Designing a nanobody against an XRE family transcriptional regulator

The site on this XRE family regulator from Bacilli poses a mixed chemical problem. Nonpolar helical surface lies beside charged side chains and a polar loop, so a binder must cover hydrocarbon while supplying partners for the polar groups it buries. All structures and changes in binding described here are computed predictions, unconfirmed by measurement.

Target: MLRITLAAARVNVGMKQEEAAEALSAILGEKVTRQKVAYYEQHPDDTPIKFANAFSKIYNISRDNIFFNCESTLSYTIKNRREVS

Starting nanobody: QVQLQESGGGSVQAGGSLRLSCVASGSGVSIVATDWYRQAPGKQRELVAGINTYGETDYGDFVKGRFTISRDNAKNTVYLQMDSLKPEDTAVYYCAAIGQRRGRYLGLYWGHGTQVTVSS

Backbone model:
């Protein structure tokens, strides 16, 4: 399945990060800063499902075509390594 | 410019059903997602349901399978079927739509709202 980054999806619809933050704030009913948008673009695996749904709507792209990595497997692996002594 | 018109609100007894409609009109703008929100007195507005052009849906946690969002593209209409209604569902229900033109985001457009009242 072909996927693109959050940043690419945003650029494809002609939005700056500030504009995306404003649109997300409106549809989620909570304050979303430009810094939060930048954070999810750099750490897509931290994107909560409510934000993934909102991004999909404002960028007019299926959730399946955005690279998120919604699984928490890495977190589990890191915890197991830290417990080895 | 996009205008949204809600209809189908009203009063119903607990356990009853209502079907809300949101009809979009306007030219030069493509609707790429439509959401239903609700707001009760003294509470914050909350998402009820949403649907995008790909048919992907999302629902507020409180819905618990009682409501179904759907779209009829031929009529430019988005429906919210509300079953098993509870007094807690009493609110003004708003539709909101995300618009684009030539593949670019334009903004979020709101309807005026329709009252839903559920009596015990």
């Amino acid at each position: 399945m072909l996927r693109i980054t959050l940043a690419a999806a945003r650029v494809n619809v002609g939005m700056k990060q500030e504009e995306a933050a404003e649109a997300l704030s409106a549809i989620l009913g909570e304050k979303v800063t430009r810094q939060k948008v930048a954070y999810y673009e750099q750490h897509p695996d931290d994107t909560p499902i409510k934000f993934a749904n909102a991004f999909s709507k404002i960028y007019n792209i299926s959730r399946d075509n955005i690279f998120f990595n919604c699984e928490s497997t890495l977190s589990y692996t890191i915890k197991n390594r830290r417990e080895v002594s | 410019q996009v205008q949204l018109q809600e209809s189908g609100g009203g009063s119903v007894q607990a356990g009853g059903s209502l079907r809300l409609s949101c009809v979009a009109s306007g030219s030069g703008v493509s609707i790429v997602a439509t959401d239903w929100y609700r707001q009760a007195p003294g509470k914050q507005r909350e998402l009820v349901a949403g649907i995008n052009t790909y048919g992907e849906t999302d629902y507020g946690d409180f819905v618990k399978g009682r409501f179904t969002i759907s779209r009829d593209n031929a009529k430019n209409t988005v429906y919210l079927q509300m079953d098993s209604l509870k007094p807690e569902d009493t609110a003004v229900y708003y539709c909101a739509a995300i618009g684009q033109r030539r593949g670019r985001y334009l903004g979020l457009y709101w309807g005026h709202g329709t009252q839903v009242t559920v009596s015990s």

Numbering is sequential along each chain and follows no antibody scheme. Initially, the binder's CDR1 meets target K57 and N60, with binder D35 and D58 both forming salt bridges to that lysine. CDR2 runs along target N60 to R63, while CDR3 reaches the patch around target V13, M15 and I27. Each variant is built on the reference, the best design so far. Swaps always refer to binder residues.

(1) V32S in CDR1 with Y105M in CDR3 gives a large predicted loss, and no reliable pose emerges. In the reference, V32 rests against target N60, while Y105 covers target M15 and A23 and shares a backbone hydrogen bond with V13. A small polar residue and a flexible chain may replace this packing poorly, but their effects cannot be separated.

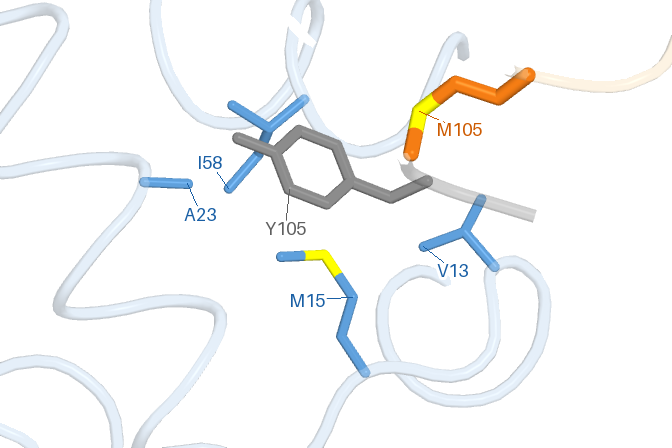
Y105M overlaid on the earlier pose near target V13, M15, A23 and I58, with the old side chain gray, the new one orange and target residues blue. Only one of the repeated predictions is pictured each time, with dashes for its possible hydrogen bonds; the text follows the consensus of the predictions, so the two can differ.

(2) I98V in CDR3 produces a predicted gain and becomes the reference. Isoleucine packs against target I27, K57 and I58, whereas valine, one carbon shorter, only grazes them. Reduced contact does not itself explain the gain, though the smaller residue may relieve crowding.

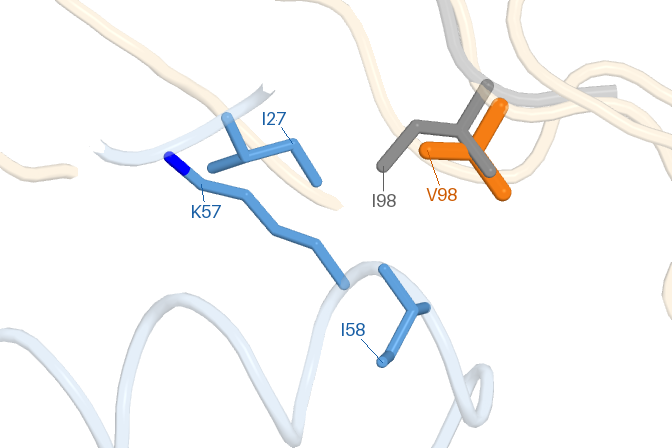
I98V beside target I27, K57 and I58.

(3) Combining Y54S, V98W, Y105A and L108F causes a large predicted loss, without a dependable pose. The swaps remove the ring of CDR2 Y54 from target N60, I61 and S62, and that of Y105 from V13, M15 and A23. They also add bulk at two CDR3 positions facing target I27. Either lost packing or crowding could be responsible.

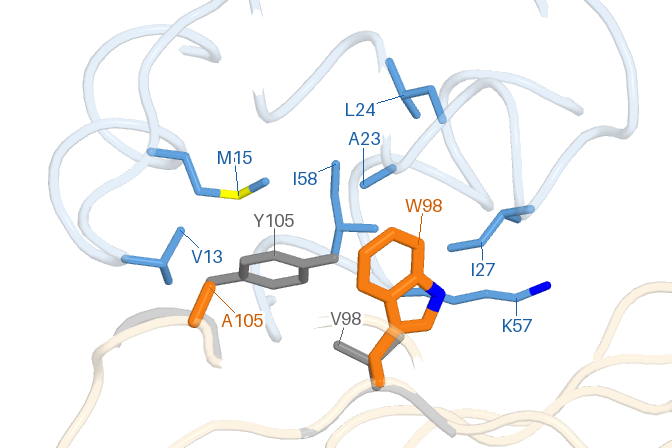
Y105A and V98W overlaid on the earlier pose near target V13, M15, I27 and K57.

(4) N52D alone, in CDR2, brings a large predicted loss and leaves the pose uncertain. N52 hydrogen-bonds to target S56. Aspartate is similar in size but cannot donate a hydrogen bond, and its charge may be unwelcome where binder D35 and D58 already serve target K57.

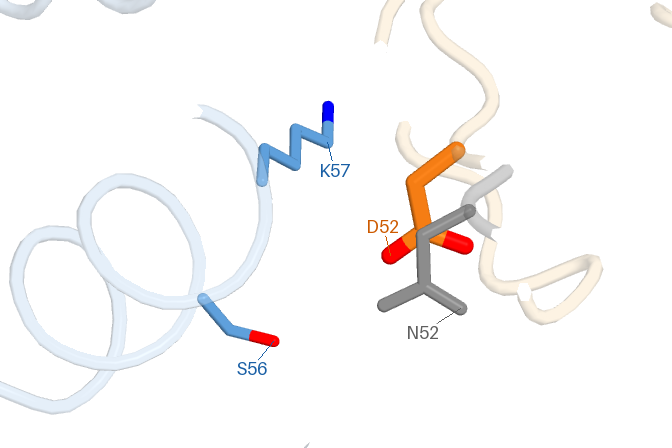
N52D beside target S56 and K57.

(5) For A33Q, N52Y, T53Y and Y54F together, the predicted loss is large and no convincing complex forms. A33 lies against target K57, N52 bonds to S56, and T53 and Y54 both bond to N60. Enlarging three residues while deleting the Y54 hydroxyl plausibly disrupts this close polar fit.

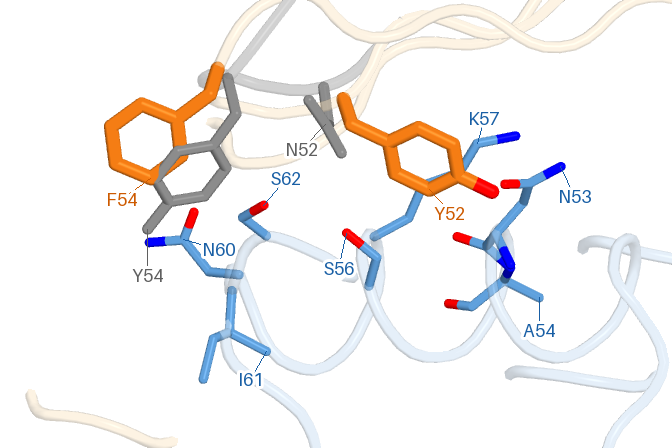
Y54F and N52Y overlaid on the earlier pose near target S56, K57, N60 and S62.

(6) Y54R with CDR3 R104Y also yields a large predicted loss, with no trustworthy pose. Y54 lies along the target loop and bonds to the N60 backbone, while R104 contacts target V13. Arginine at 54 would replace a flat ring with positive charge near target R63, a possible but unisolated cause.

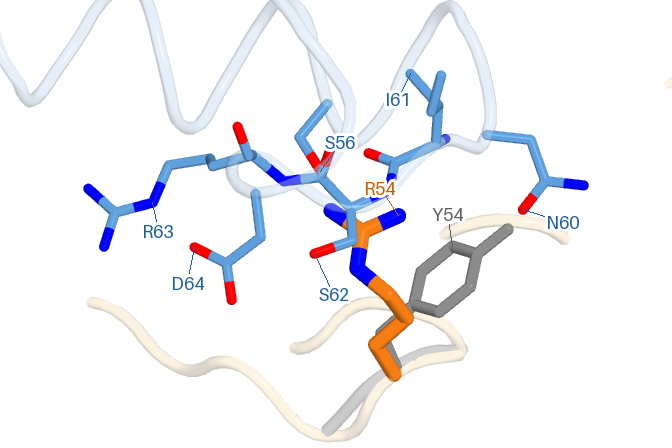
Y54R overlaid on the earlier pose near target N60, S62, R63 and D64.

(7) Q100H and Y105W, both in CDR3, deliver a predicted gain, making this the reference. Q100 bonds to target N60; histidine instead bonds to the I58 backbone and packs against Y59 and N60. W105 gives up the backbone bond to target V13 but reaches I27 and I58. These ring contacts may outweigh the bonds lost, including those from binder R45 to target A26 and binder T53 to target N60.

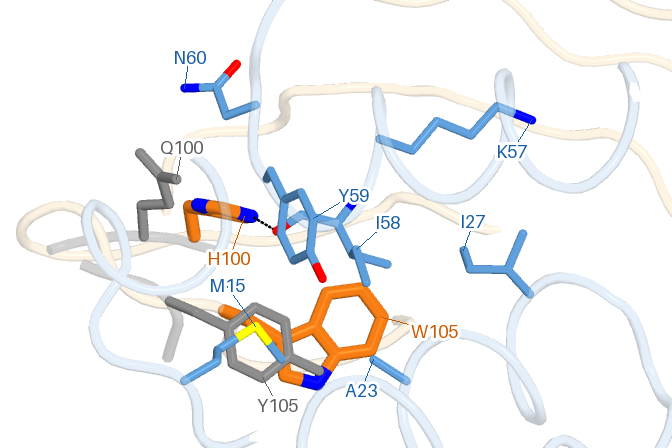
Y105W and Q100H among target M15, I27, I58, Y59 and N60.

(8) N52D, tested on this newer reference, results in a predicted loss. The hydrogen bond to target S56 fades to a marginal contact, and the aspartate finds no salt bridge. Binder D58 gains a bond to target N53, but binder T57 loses its backbone bond to R63. An unpaired charge is a likely cost.

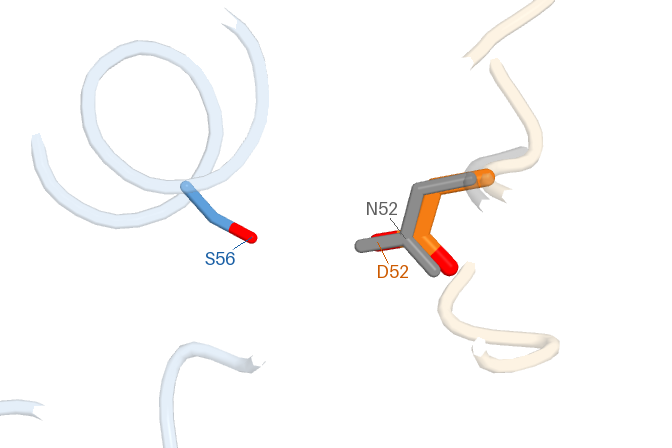
N52D beside target S56.

(9) Reversing one swap with W105Y leaves predicted binding about level, so the reference keeps tryptophan. Tyrosine surrenders target I27 and I58 but recovers the V13 backbone bond, and binder T53 again bonds to N60. Either ring appears to suit this patch, which points to Q100H as the source of the gain in variant 7.

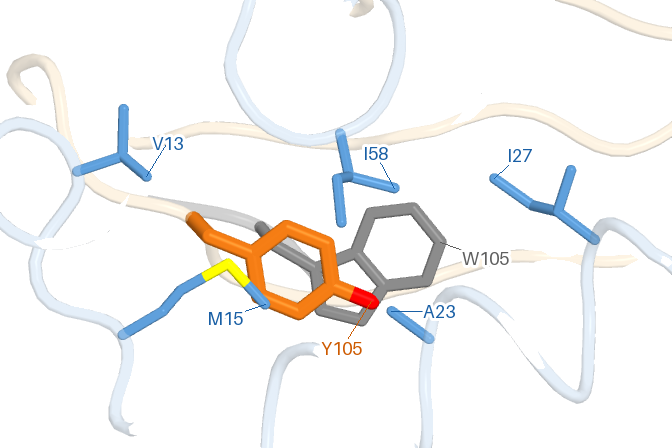
W105Y among target V13, M15, A23, I27 and I58.

(10) Pairing CDR1 A33S with N52D leads to a large predicted loss. Serine touches target K57 as alanine does, without adding a hydrogen bond. D52 again scarcely reaches target S56, and binder D35 stops packing on K57. The loss exceeds that of N52D alone on this reference, suggesting that an unpartnered hydroxyl adds to the cost.

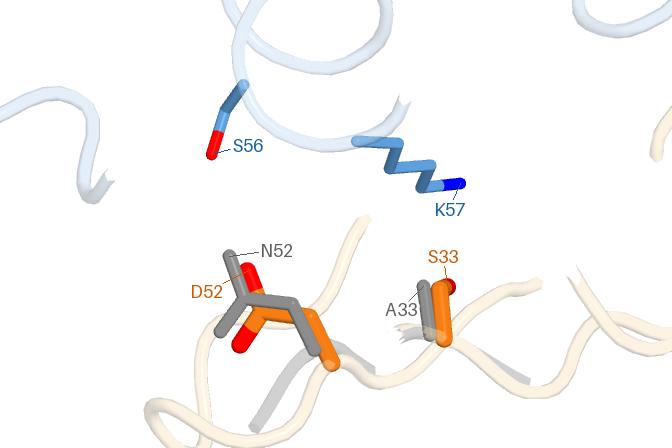
A33S and N52D beside target S56 and K57.

(11) A33S with V98I gives a predicted loss. S33 still makes no hydrogen bond, while I98 extends valine's contact with target K57 to I27 and I58, and binder L108 loses I27. Although W105 gains a backbone bond to target V13, the outcome is consistent with the preference for valine in variant 2. The serine may also contribute.

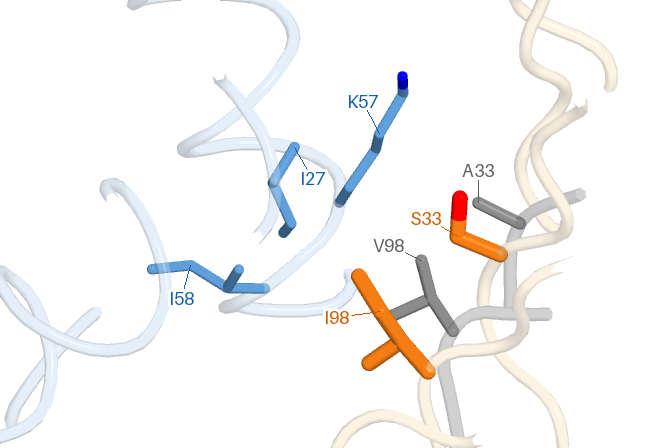
V98I and A33S beside target I27, K57 and I58.

(12) V32M with Y54S incurs a large predicted loss, and the binder cannot be placed with confidence. Both original residues pack on target N60. Serine is probably too short to reproduce tyrosine's backbone bond and coverage of the loop, while methionine may crowd the same spot.

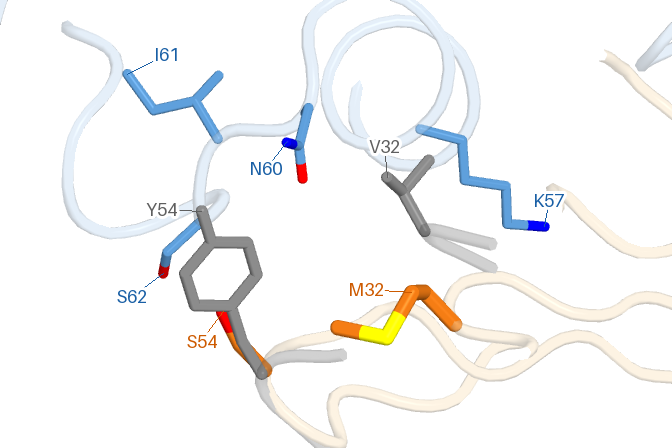
Y54S and V32M overlaid on the earlier pose near target N60, I61 and S62.

(13) W105G by itself causes a large predicted loss, with no reliable pose. Tryptophan covers target M15, A23, I27 and I58. Glycine offers this nonpolar patch no side chain and may also loosen CDR3, so the tolerance seen in variant 9 does not extend to removing the ring altogether.

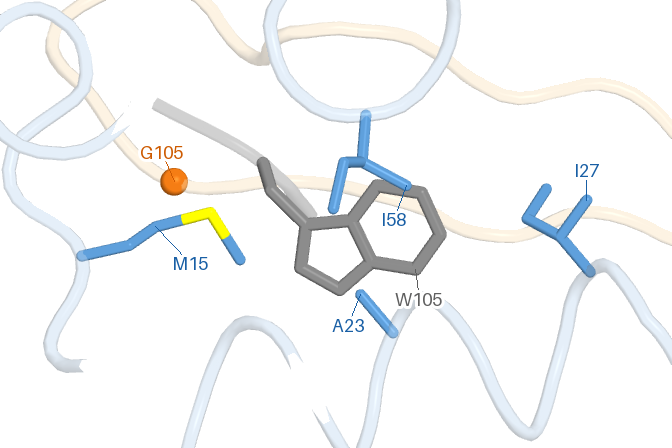
W105G overlaid on the earlier pose near target M15, A23, I27 and I58.

(14) A33S, D35F, N52D and W105Y together produce a predicted gain, and all four enter the reference. F35 trades a salt bridge with target K57 for packing on both K57 and I27. D52 leaves target S56 and takes up a salt bridge with the lysine, whose backbone now bonds to binder S33 and E56. Y105 restores the backbone bond to target V13. Removing the acid at 35 plausibly lets D52 pair with K57, which would explain the contrast with variants 4, 8 and 10. D35F is not tested alone, however, so the gain belongs to the combination.

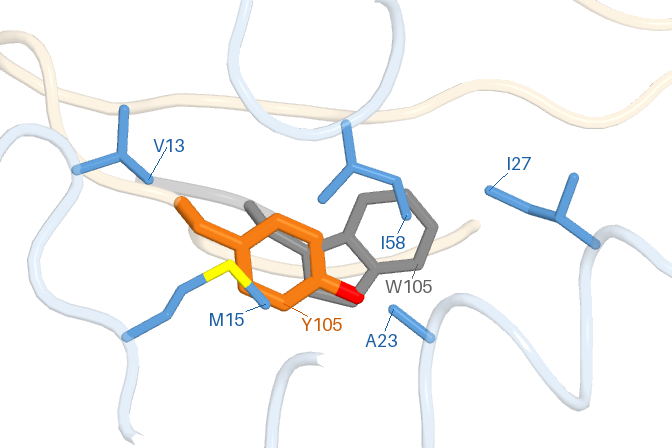
W105Y among target V13, M15, A23, I27 and I58.

(15) With G50Y, D52V, E56A and H100N, the predicted loss is large and the pose unresolved. Two CDR2 acids disappear: D52, paired with target K57, and E56, paired with R63 and bonded to S62. The histidine ring against target Y59 also goes, and tyrosine adds bulk where glycine just reaches K57. Any of these could contribute.

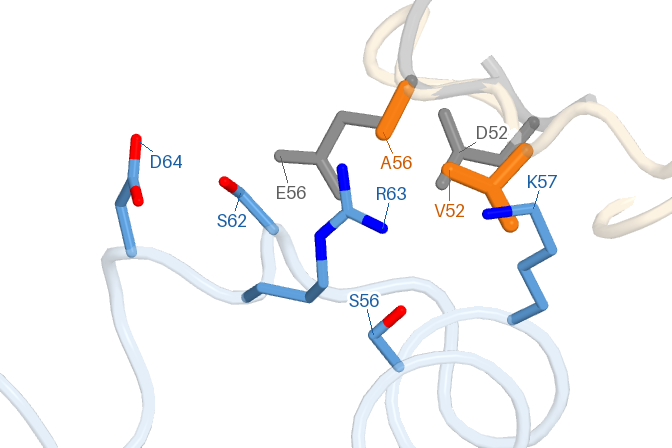
E56A and D52V overlaid on the earlier pose near target K57, S62 and R63.

(16) G50N and Y54H in CDR2 make little predicted difference and are not retained. N50 packs against target K57 more fully than glycine. H54 keeps tyrosine's packing on target N60, I61 and S62 but lacks its backbone bond. A ring may be enough here, although the new N50 contact could mask a cost.

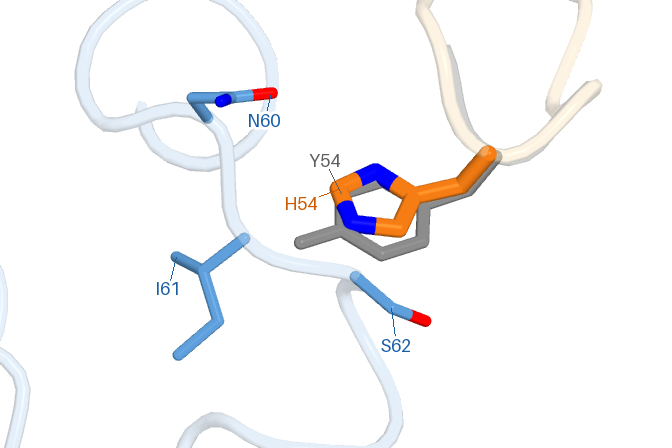
Y54H beside target N60, I61 and S62.

(17) E56S with R104P brings a large predicted loss and no credible pose. E56 bonds to target S62 and R63, and short, neutral serine cannot replace its salt bridge, even though it removes a like charge near target D64. Proline may separately distort CDR3 where R104 meets target V13.

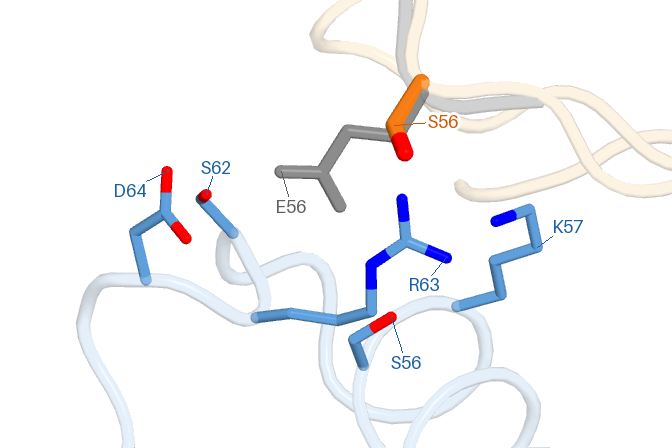
E56S overlaid on the earlier pose near target S62, R63 and D64.

(18) G50S, T57D, V98R and R104E give a large predicted loss, again without a dependable complex. Binder G50 and T57 only brush target K57 and R63, respectively, and R104 contacts V13. Arginine at 98 would put a long cation among target I27, K57 and I58, a plausible mismatch, though no swap is isolated.

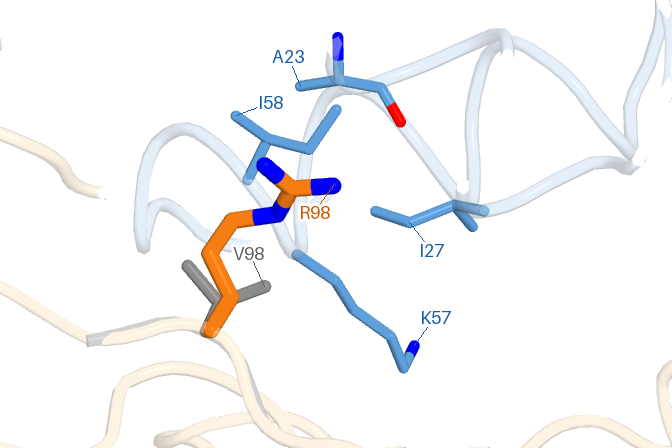
V98R overlaid on the earlier pose near target I27, K57 and I58.

The best design is variant 14, which carries A33S, D35F, N52D, I98V and Q100H relative to the start. It shows a large predicted gain overall and a confidently modelled interface.

Final nanobody: QVQLQESGGGSVQAGGSLRLSCVASGSGVSIVSTFWYRQAPGKQRELVAGIDTYGETDYGDFVKGRFTISRDNAKNTVYLQMDSLKPEDTAVYYCAAVGHRRGRYLGLYWGHGTQVTVSS

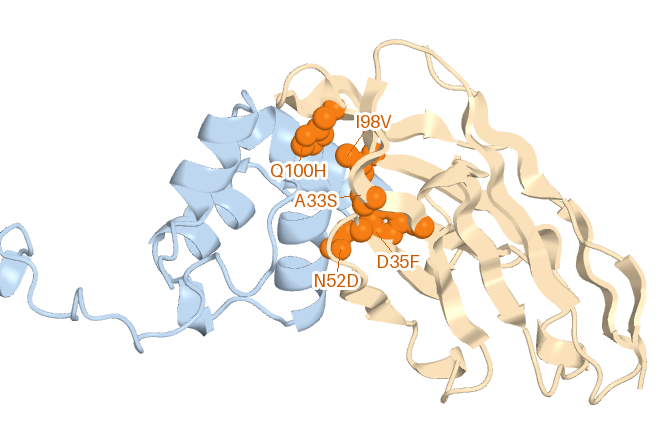
The final complex, with the target pale blue, the binder pale orange and side chains that differ from the start as orange spheres.

The predictions favor a binder that surrounds target K57 with complementary groups: acids at 52 and 58, phenylalanine at 35 against the lysine and I27, and serine at 33 bonding to its backbone. S33 and D52 are favored only as part of that combination. The nonpolar patch around target M15 suits tyrosine or tryptophan at 105, with compact valine at 98 and histidine at 100 reaching the I58 backbone. Along the target's N60 to R63 loop, the models support keeping V32, T53, a ring at 54 and glutamate at 56, although that evidence comes from combined swaps. They disfavor stripping the ring from 105, enlarging 98, and adding an acid at 52 while D35 remains.